The target is 7,8-dihydroneopterin aldolase from Bacteroidota.

Target sequence: MRFREGFFLFLAMINIALQGAEFFAYHGFYPEEQKIGCRFLVDVNVGFVPPGDLLEDNLSKTVDYERVYIITCEEMKQPRKLIETVGQAIIDRIKKKYPFVESIEVTIKKLTPPLSGKVAHSAVIINYKKS

Starting binder sequence: QATPEDIAVRKEIEEILKSERLQRVASEEMKRGFEGALELYREGKATPRVKRLYKNLKDDYLELAAQ

Predicted complex (target, then binder):
């Protein structure tokens, strides 16, 4: 039980975030999108309850945002038709590396999408919550 | 077939790809994007979507080059 009398929840949910990671990548449904590419912004938020005492100052007891960034980089280099597929792959790899995480939110924005009108970005937001 | 405008864009992309500035400031992915655009223009596939994608790529490159 993570609840102490009078001080329950001092070990609160922690979120580690990668925000505004920029990529030039080739994701897109149309073949010409995969040939020319476009700019993307990716945010990743990972929520967890620390599996140990954070006062031990131990990297193995937290989520390393540098590792999250590496996973994101690698998945952004794998062209996909659906941005949802990219987001799911990022989530799956974080879950595998950090099975203790409680939640993951991935936001992938396609900047200046090739629509006939002027649109700053389109976005996909994918959420995982541990059951 | 190829319009004078499409031929001009092909030459523009060729000059960008030869430039020392592109080699210095652009990522490998951006360079491949210009190569992809050139291929589509040479194949006569400069549809409205291709033109929008190229304009965005060129605008991103010009912004990067200008700081």

All structures and binding changes described here are computational predictions, not experimental observations.

As far as binding the target goes, G36H is predicted to be detrimental. Gly36, in binder helix 3, only grazes target Lys35 and Ile36. Histidine hydrogen-bonds to the Lys35 backbone, but binder Glu39 loses its salt bridge to that lysine, and binder Leu40 loses contact with Lys35 and Glu32. The added bulk seems to disturb its neighbours, and the starting design remains the running best.

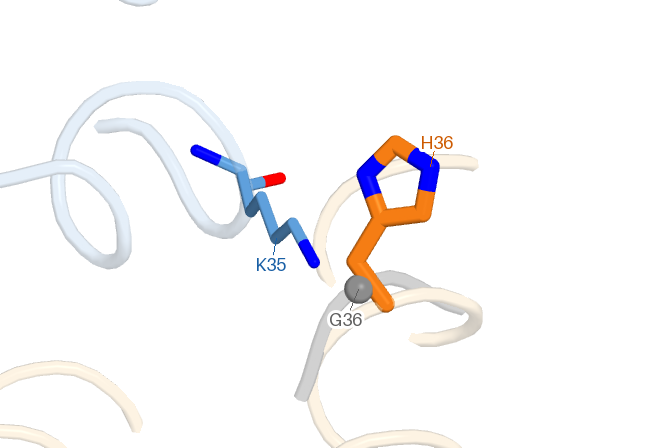
G36H beside target Lys35, with the old side chain gray, the new one orange and target residues blue. Dashes in these pictures mark polar contacts in a single prediction; the text goes by what most predictions agree on, which may be fewer bonds.

With R32E and G36A together, binding is expected to decrease relative to the running best. In helix 3, Arg32 rests against target Tyr26, which glutamate hardly reaches. Ala36 meets target Lys35 and Ile36, but binder Glu39 and Leu40 lose the same contacts as with histidine, suggesting little room at position 36. Either change could be responsible, and neither is kept.

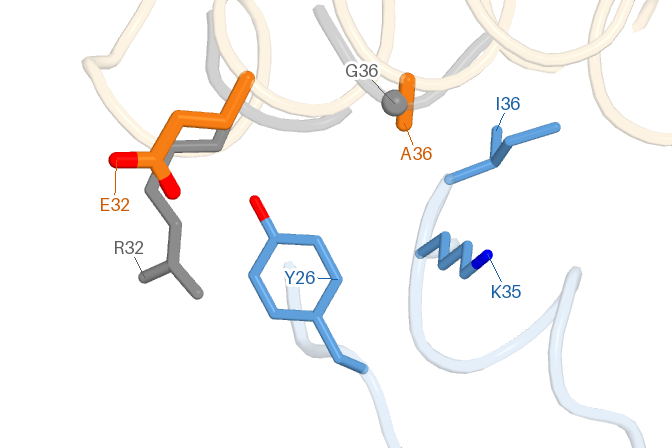
R32E and G36A with target Tyr26, Lys35 and Ile36.

Swap in E29D and L40I, both in helix 3, and the modelled binder ends up weaker. Asp29 retains the contacts with target Phe24 and Tyr26, while Ile40, like leucine, touches target Glu32, Lys35 and Ile36. The contacts do not explain the loss, and the pair is dropped.

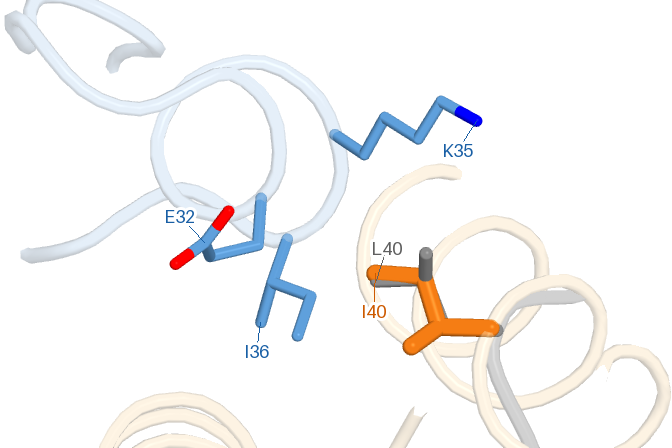
L40I with target Glu32, Lys35 and Ile36.

In this binder, L53N with N56L sharply reduces predicted binding. Leu53, in helix 4, nestles among target Glu32, Glu33, Ile36 and Pro114, whereas the polar asparagine reaches only Ile36. Leu56 touches target Thr112 but cannot make the backbone hydrogen bond that Asn56 provides. Both losses plausibly contribute, and the mutant is discarded.

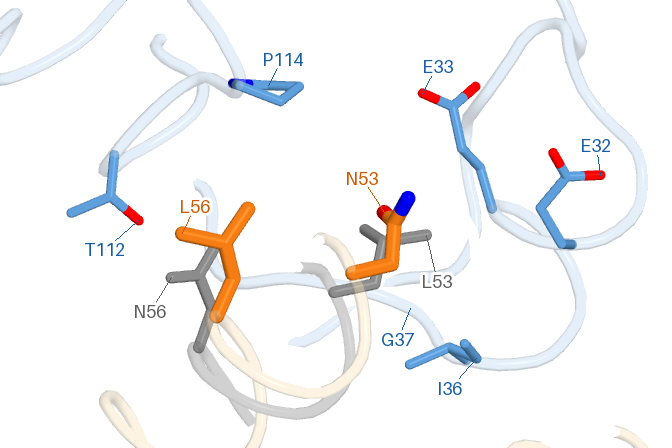
L53N and N56L with target Glu32, Glu33, Ile36, Thr112 and Pro114.

Compared with the running best, R52E is predicted to bind about equally well. Arg52, in helix 4, lies along target Pro114, Leu115 and Ser116 and hydrogen-bonds to the Leu115 backbone. Glutamate keeps only the Pro114 contact, so the rest of the reach along this loop appears dispensable. A tie is not carried forward, so Arg52 stays.

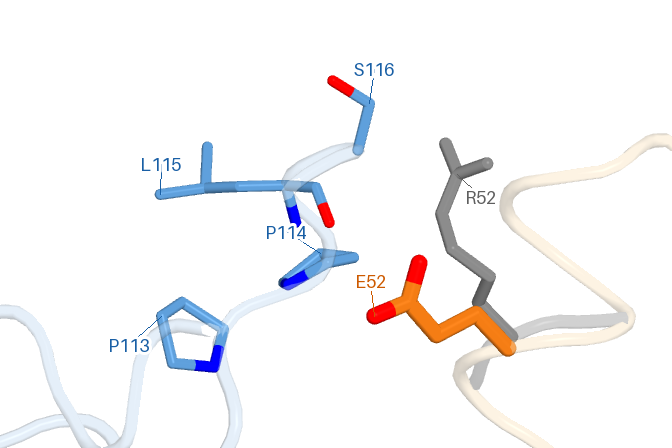
R52E beside the target loop from Pro113 to Ser116.

For binding, L53F is computed to be detrimental. Phenylalanine keeps all of leucine's partners and adds target Tyr30, but binder Arg49 loses its salt bridge to target Glu32, and binder Arg52 leaves Ser116. The ring may be too large to fit without displacing its neighbours, and leucine is retained.

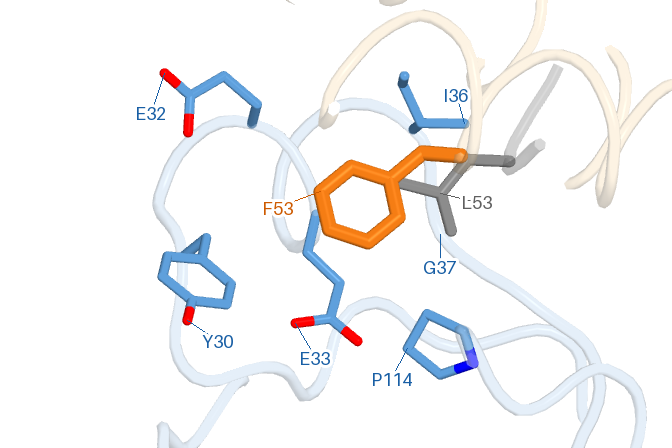
L53F with target Tyr30, Glu32, Glu33, Ile36 and Pro114.

With R49H, binding is expected to stay level with the running best. Arg49, in helix 4, touches target Tyr30 and forms a salt bridge with Glu32. Histidine substitutes a hydrogen bond to Glu32 and also contacts Glu33 and Pro114, apparently an even trade. The running best is unchanged.

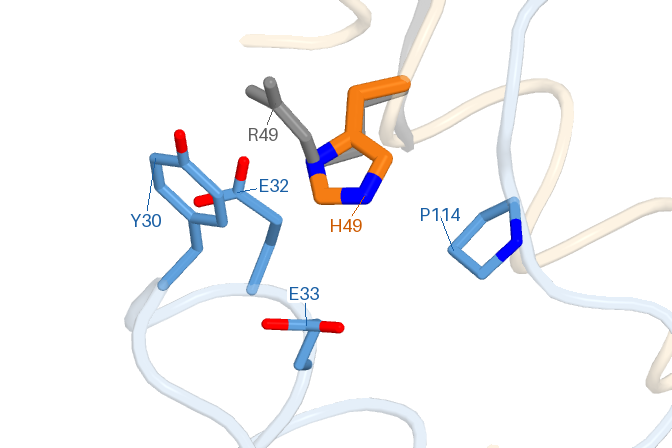
R49H with target Tyr30, Glu32, Glu33 and Pro114.

Introduce G36A and A37H, and the predicted binding ends up far weaker. Gly36 and Ala37 are small helix 3 residues facing target Ile36. The mutant cannot be placed reliably on the target, so its contacts are unknown. Crowding where the helix approaches closely is a reasonable guess, and both changes are dropped.

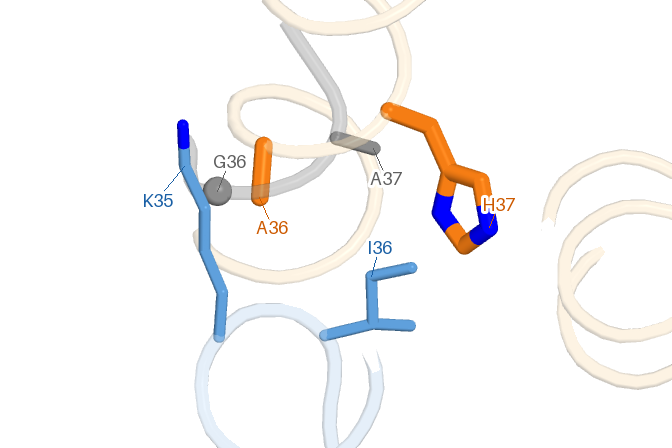
G36A and A37H near target Lys35 and Ile36.

Together, E28V and L57R reduce modelled binding. Position 28, in helix 3, makes no lasting target contact with either residue. Leu57, in helix 4, covers target Phe24 and Ile36; arginine keeps these and adds hydrogen bonds to Thr112 and the Gly37 backbone. Burying a charge on this nonpolar patch may cost more than those bonds return, although an effect of Val28 cannot be excluded. Neither is kept.

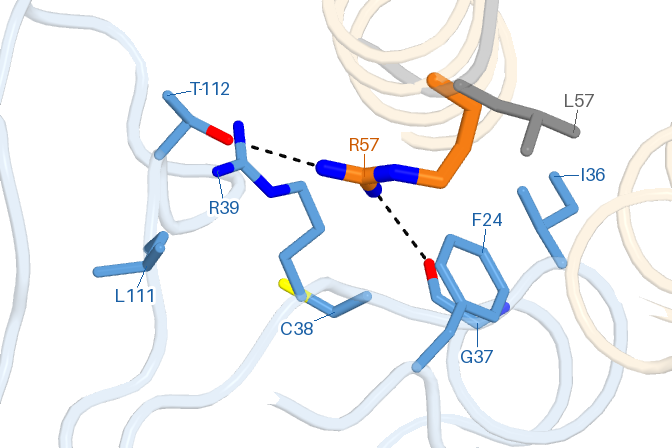
L57R with target Phe24, Ile36, Gly37, Cys38 and Thr112.

Set against the running best, L53Y is predicted to bind worse. Tyrosine hydrogen-bonds to target Glu33 and Lys110 and extends to Gly37 and Cys38, but gives up leucine's contact with Glu32. As with phenylalanine, the site seems to prefer leucine's shape to a ring with more partners, so Leu53 stays.

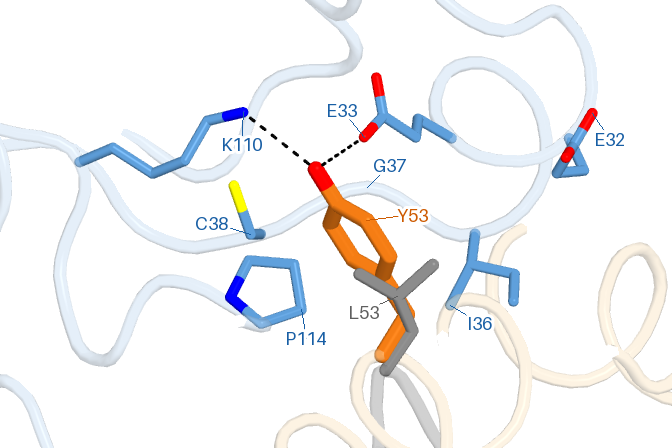
L53Y with target Glu32, Glu33, Gly37, Cys38 and Lys110.

Where binding is concerned, R49E with R52M is predicted to be detrimental. Glu49 replaces a salt bridge with a negative charge close to target Glu32 and Glu33. Met52 touches only target Pro114, but the same was true of the tolerated Glu52, so repulsion at position 49 is the likelier cause. The pair is discarded.

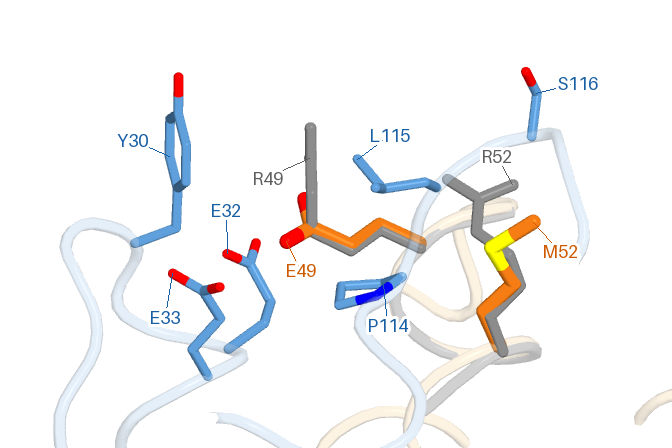
R49E and R52M with target Glu32, Glu33, Pro114 and Leu115.

Once M30V and L40F are introduced into helix 3, binding is expected to increase relative to the running best. Met30 makes only glancing contact with target Phe24 and Tyr26, whereas valine settles against Phe24. Phe40 keeps leucine's partners, target Glu32, Lys35 and Ile36, and offers them a broader nonpolar face. Better packing at either site may outweigh the loss of binder Arg49's salt bridge and of binder Leu57's contact with Ile36. The credit cannot be divided, and this mutant becomes the running best.

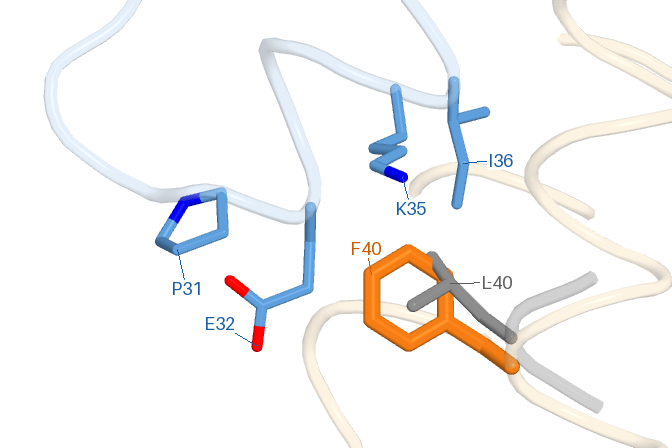
L40F with target Pro31, Glu32, Lys35 and Ile36.

Swap in F40R and V50L, and the result is a weaker binder in the model. Arg40 retains only target Lys35, a like charge, from the surface phenylalanine covers. In helix 4, Leu50 adds target Ile36 to valine's contact with Glu32, but binder Ala37 loses Ile36. Removing nonpolar cover at position 40 is a plausible cause, though it is not tested alone. Phe40 and Val50 remain.

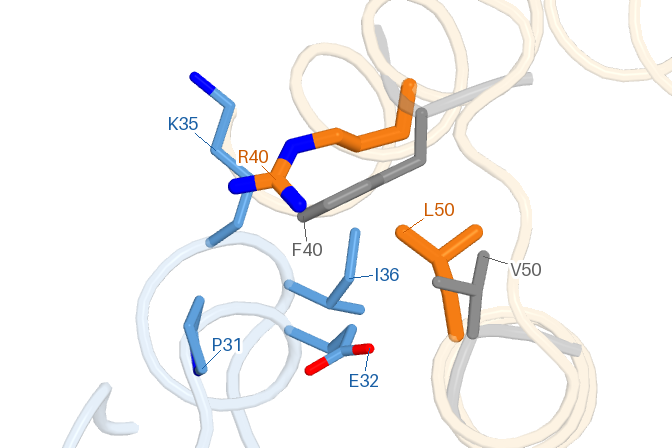
F40R and V50L with target Pro31, Glu32, Lys35 and Ile36.

In this binder, L57I makes little difference to predicted binding. Both side chains sit against target Phe24, and binder Val50 picks up a contact with target Ile36. The aromatic ring seems to accept either aliphatic shape, and Leu57 stays.

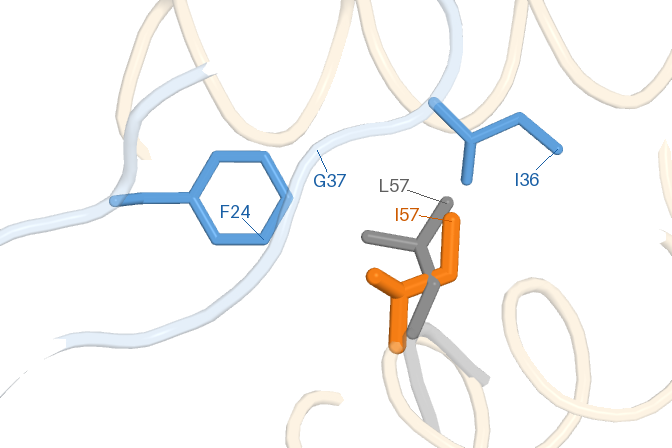
L57I with target Phe24, Ile36 and Gly37.

Measured against the running best in the computation, D60L binds better. Asp60, in helix 4, forms a salt bridge with target Arg39. Leucine still touches Arg39 and also reaches Phe24, while binder Glu63 takes over the salt bridge and the backbone of binder Gly33 gains a hydrogen bond to target Tyr26. The mutant appears to extend the nonpolar cover of Phe24 without sacrificing the charge pairing, and it becomes the running best.

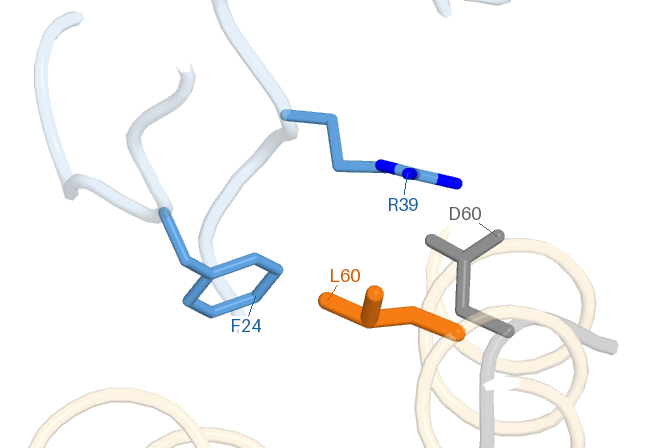
D60L with target Phe24 and Arg39.

As far as predicted binding goes, L60E is detrimental. Glutamate pairs with target Arg39 but leaves Phe24, and the new interactions of binder Gly33 and Glu63 disappear. With both acids faring worse than leucine, nonpolar contact seems more valuable here than a direct salt bridge. Leu60 is kept.

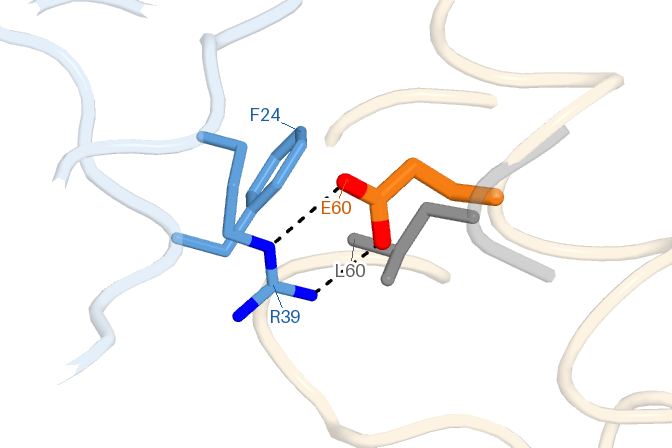
L60E with target Phe24 and Arg39.

With L53K and N56S, binding is expected to fall far below the running best. Lys53 touches target Glu33 and Ile36 but loses Glu32 and Pro114, and forms no salt bridge despite the nearby acids. Ser56 touches target Thr112 without asparagine's hydrogen bonds. This echoes the earlier double change at these positions and again leaves their shares unresolved. Both are dropped.

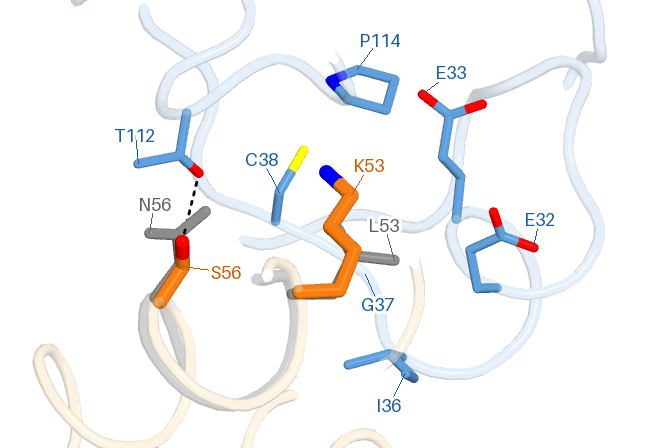
L53K and N56S with target Glu32, Glu33, Ile36, Thr112 and Pro114.

Put in R32P and the binder is predicted to bind much like the running best. Proline lies against target Tyr26 as arginine does, so contact with the ring may matter more than positive charge. Binder Arg52 loses its hold on target Leu115 at no evident cost, consistent with R52E. Arg32 stays.

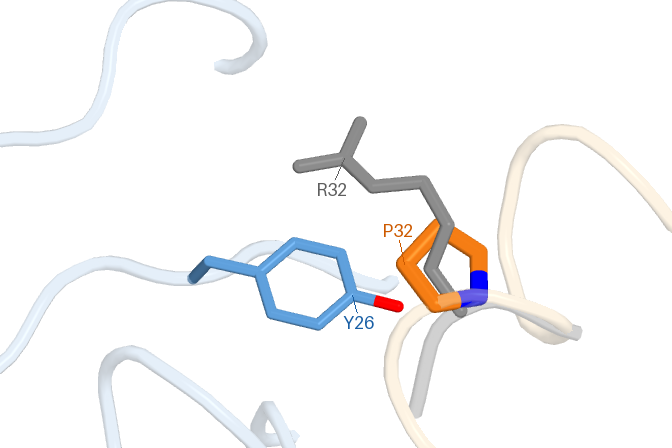
R32P beside target Tyr26.

On its own, E29D leaves computed binding about the same. Both acids touch target Tyr26 and hydrogen-bond to it through the binder backbone, which probably makes side-chain length unimportant. This points to L40I as the cause of the earlier loss with that pair, although the binder has changed since then. Glu29 is retained.

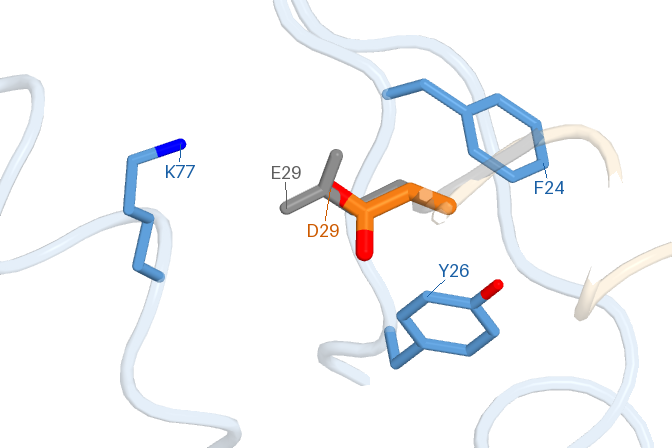
E29D with target Phe24, Tyr26 and Lys77.

The overall best design carries M30V, L40F and D60L. It is predicted to bind far better than the starting design, and its interface is modelled with confidence.

Final binder sequence: QATPEDIAVRKEIEEILKSERLQRVASEEVKRGFEGALEFYREGKATPRVKRLYKNLKDLYLELAAQ

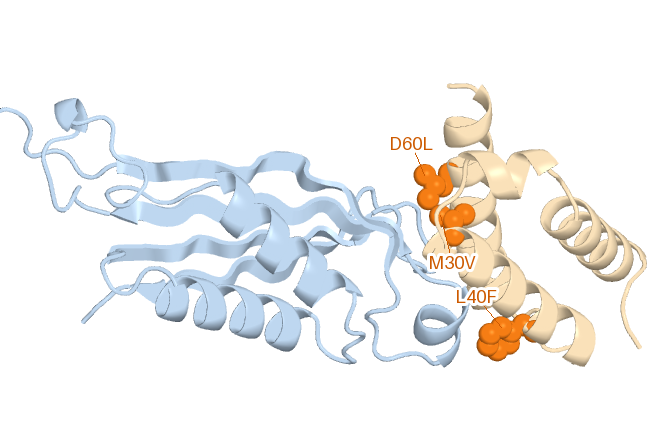
The final complex, with the target pale blue, the binder pale orange and the side chains that differ from the start as orange spheres.

The predictions favor nonpolar cover of target Phe24 and Ile36 by binder helices 3 and 4. Around Phe24, that means leucine at binder position 60, leucine or isoleucine at 57, and valine at 30, whose gain comes jointly with phenylalanine at 40 over target Glu32, Lys35 and Ile36. Leucine at 53 outperforms both aromatic replacements, and the mutants that make it polar while also removing Asn56 fare far worse.

For polar contacts, the predictions favor keeping Asn56 against target Thr112, letting binder Glu63 pair with target Arg39, and placing arginine or histidine at 49 near the target's acidic Glu32 and Glu33. Binder positions 29, 32 and 52 tolerate some substitution. The changes to avoid, several tested only in pairs, are added bulk at 36 and 37, an acid at 49 or 60, and arginine at 40 or 57. Extra hydrogen bonds do not appear to compensate for a poor fit on this surface.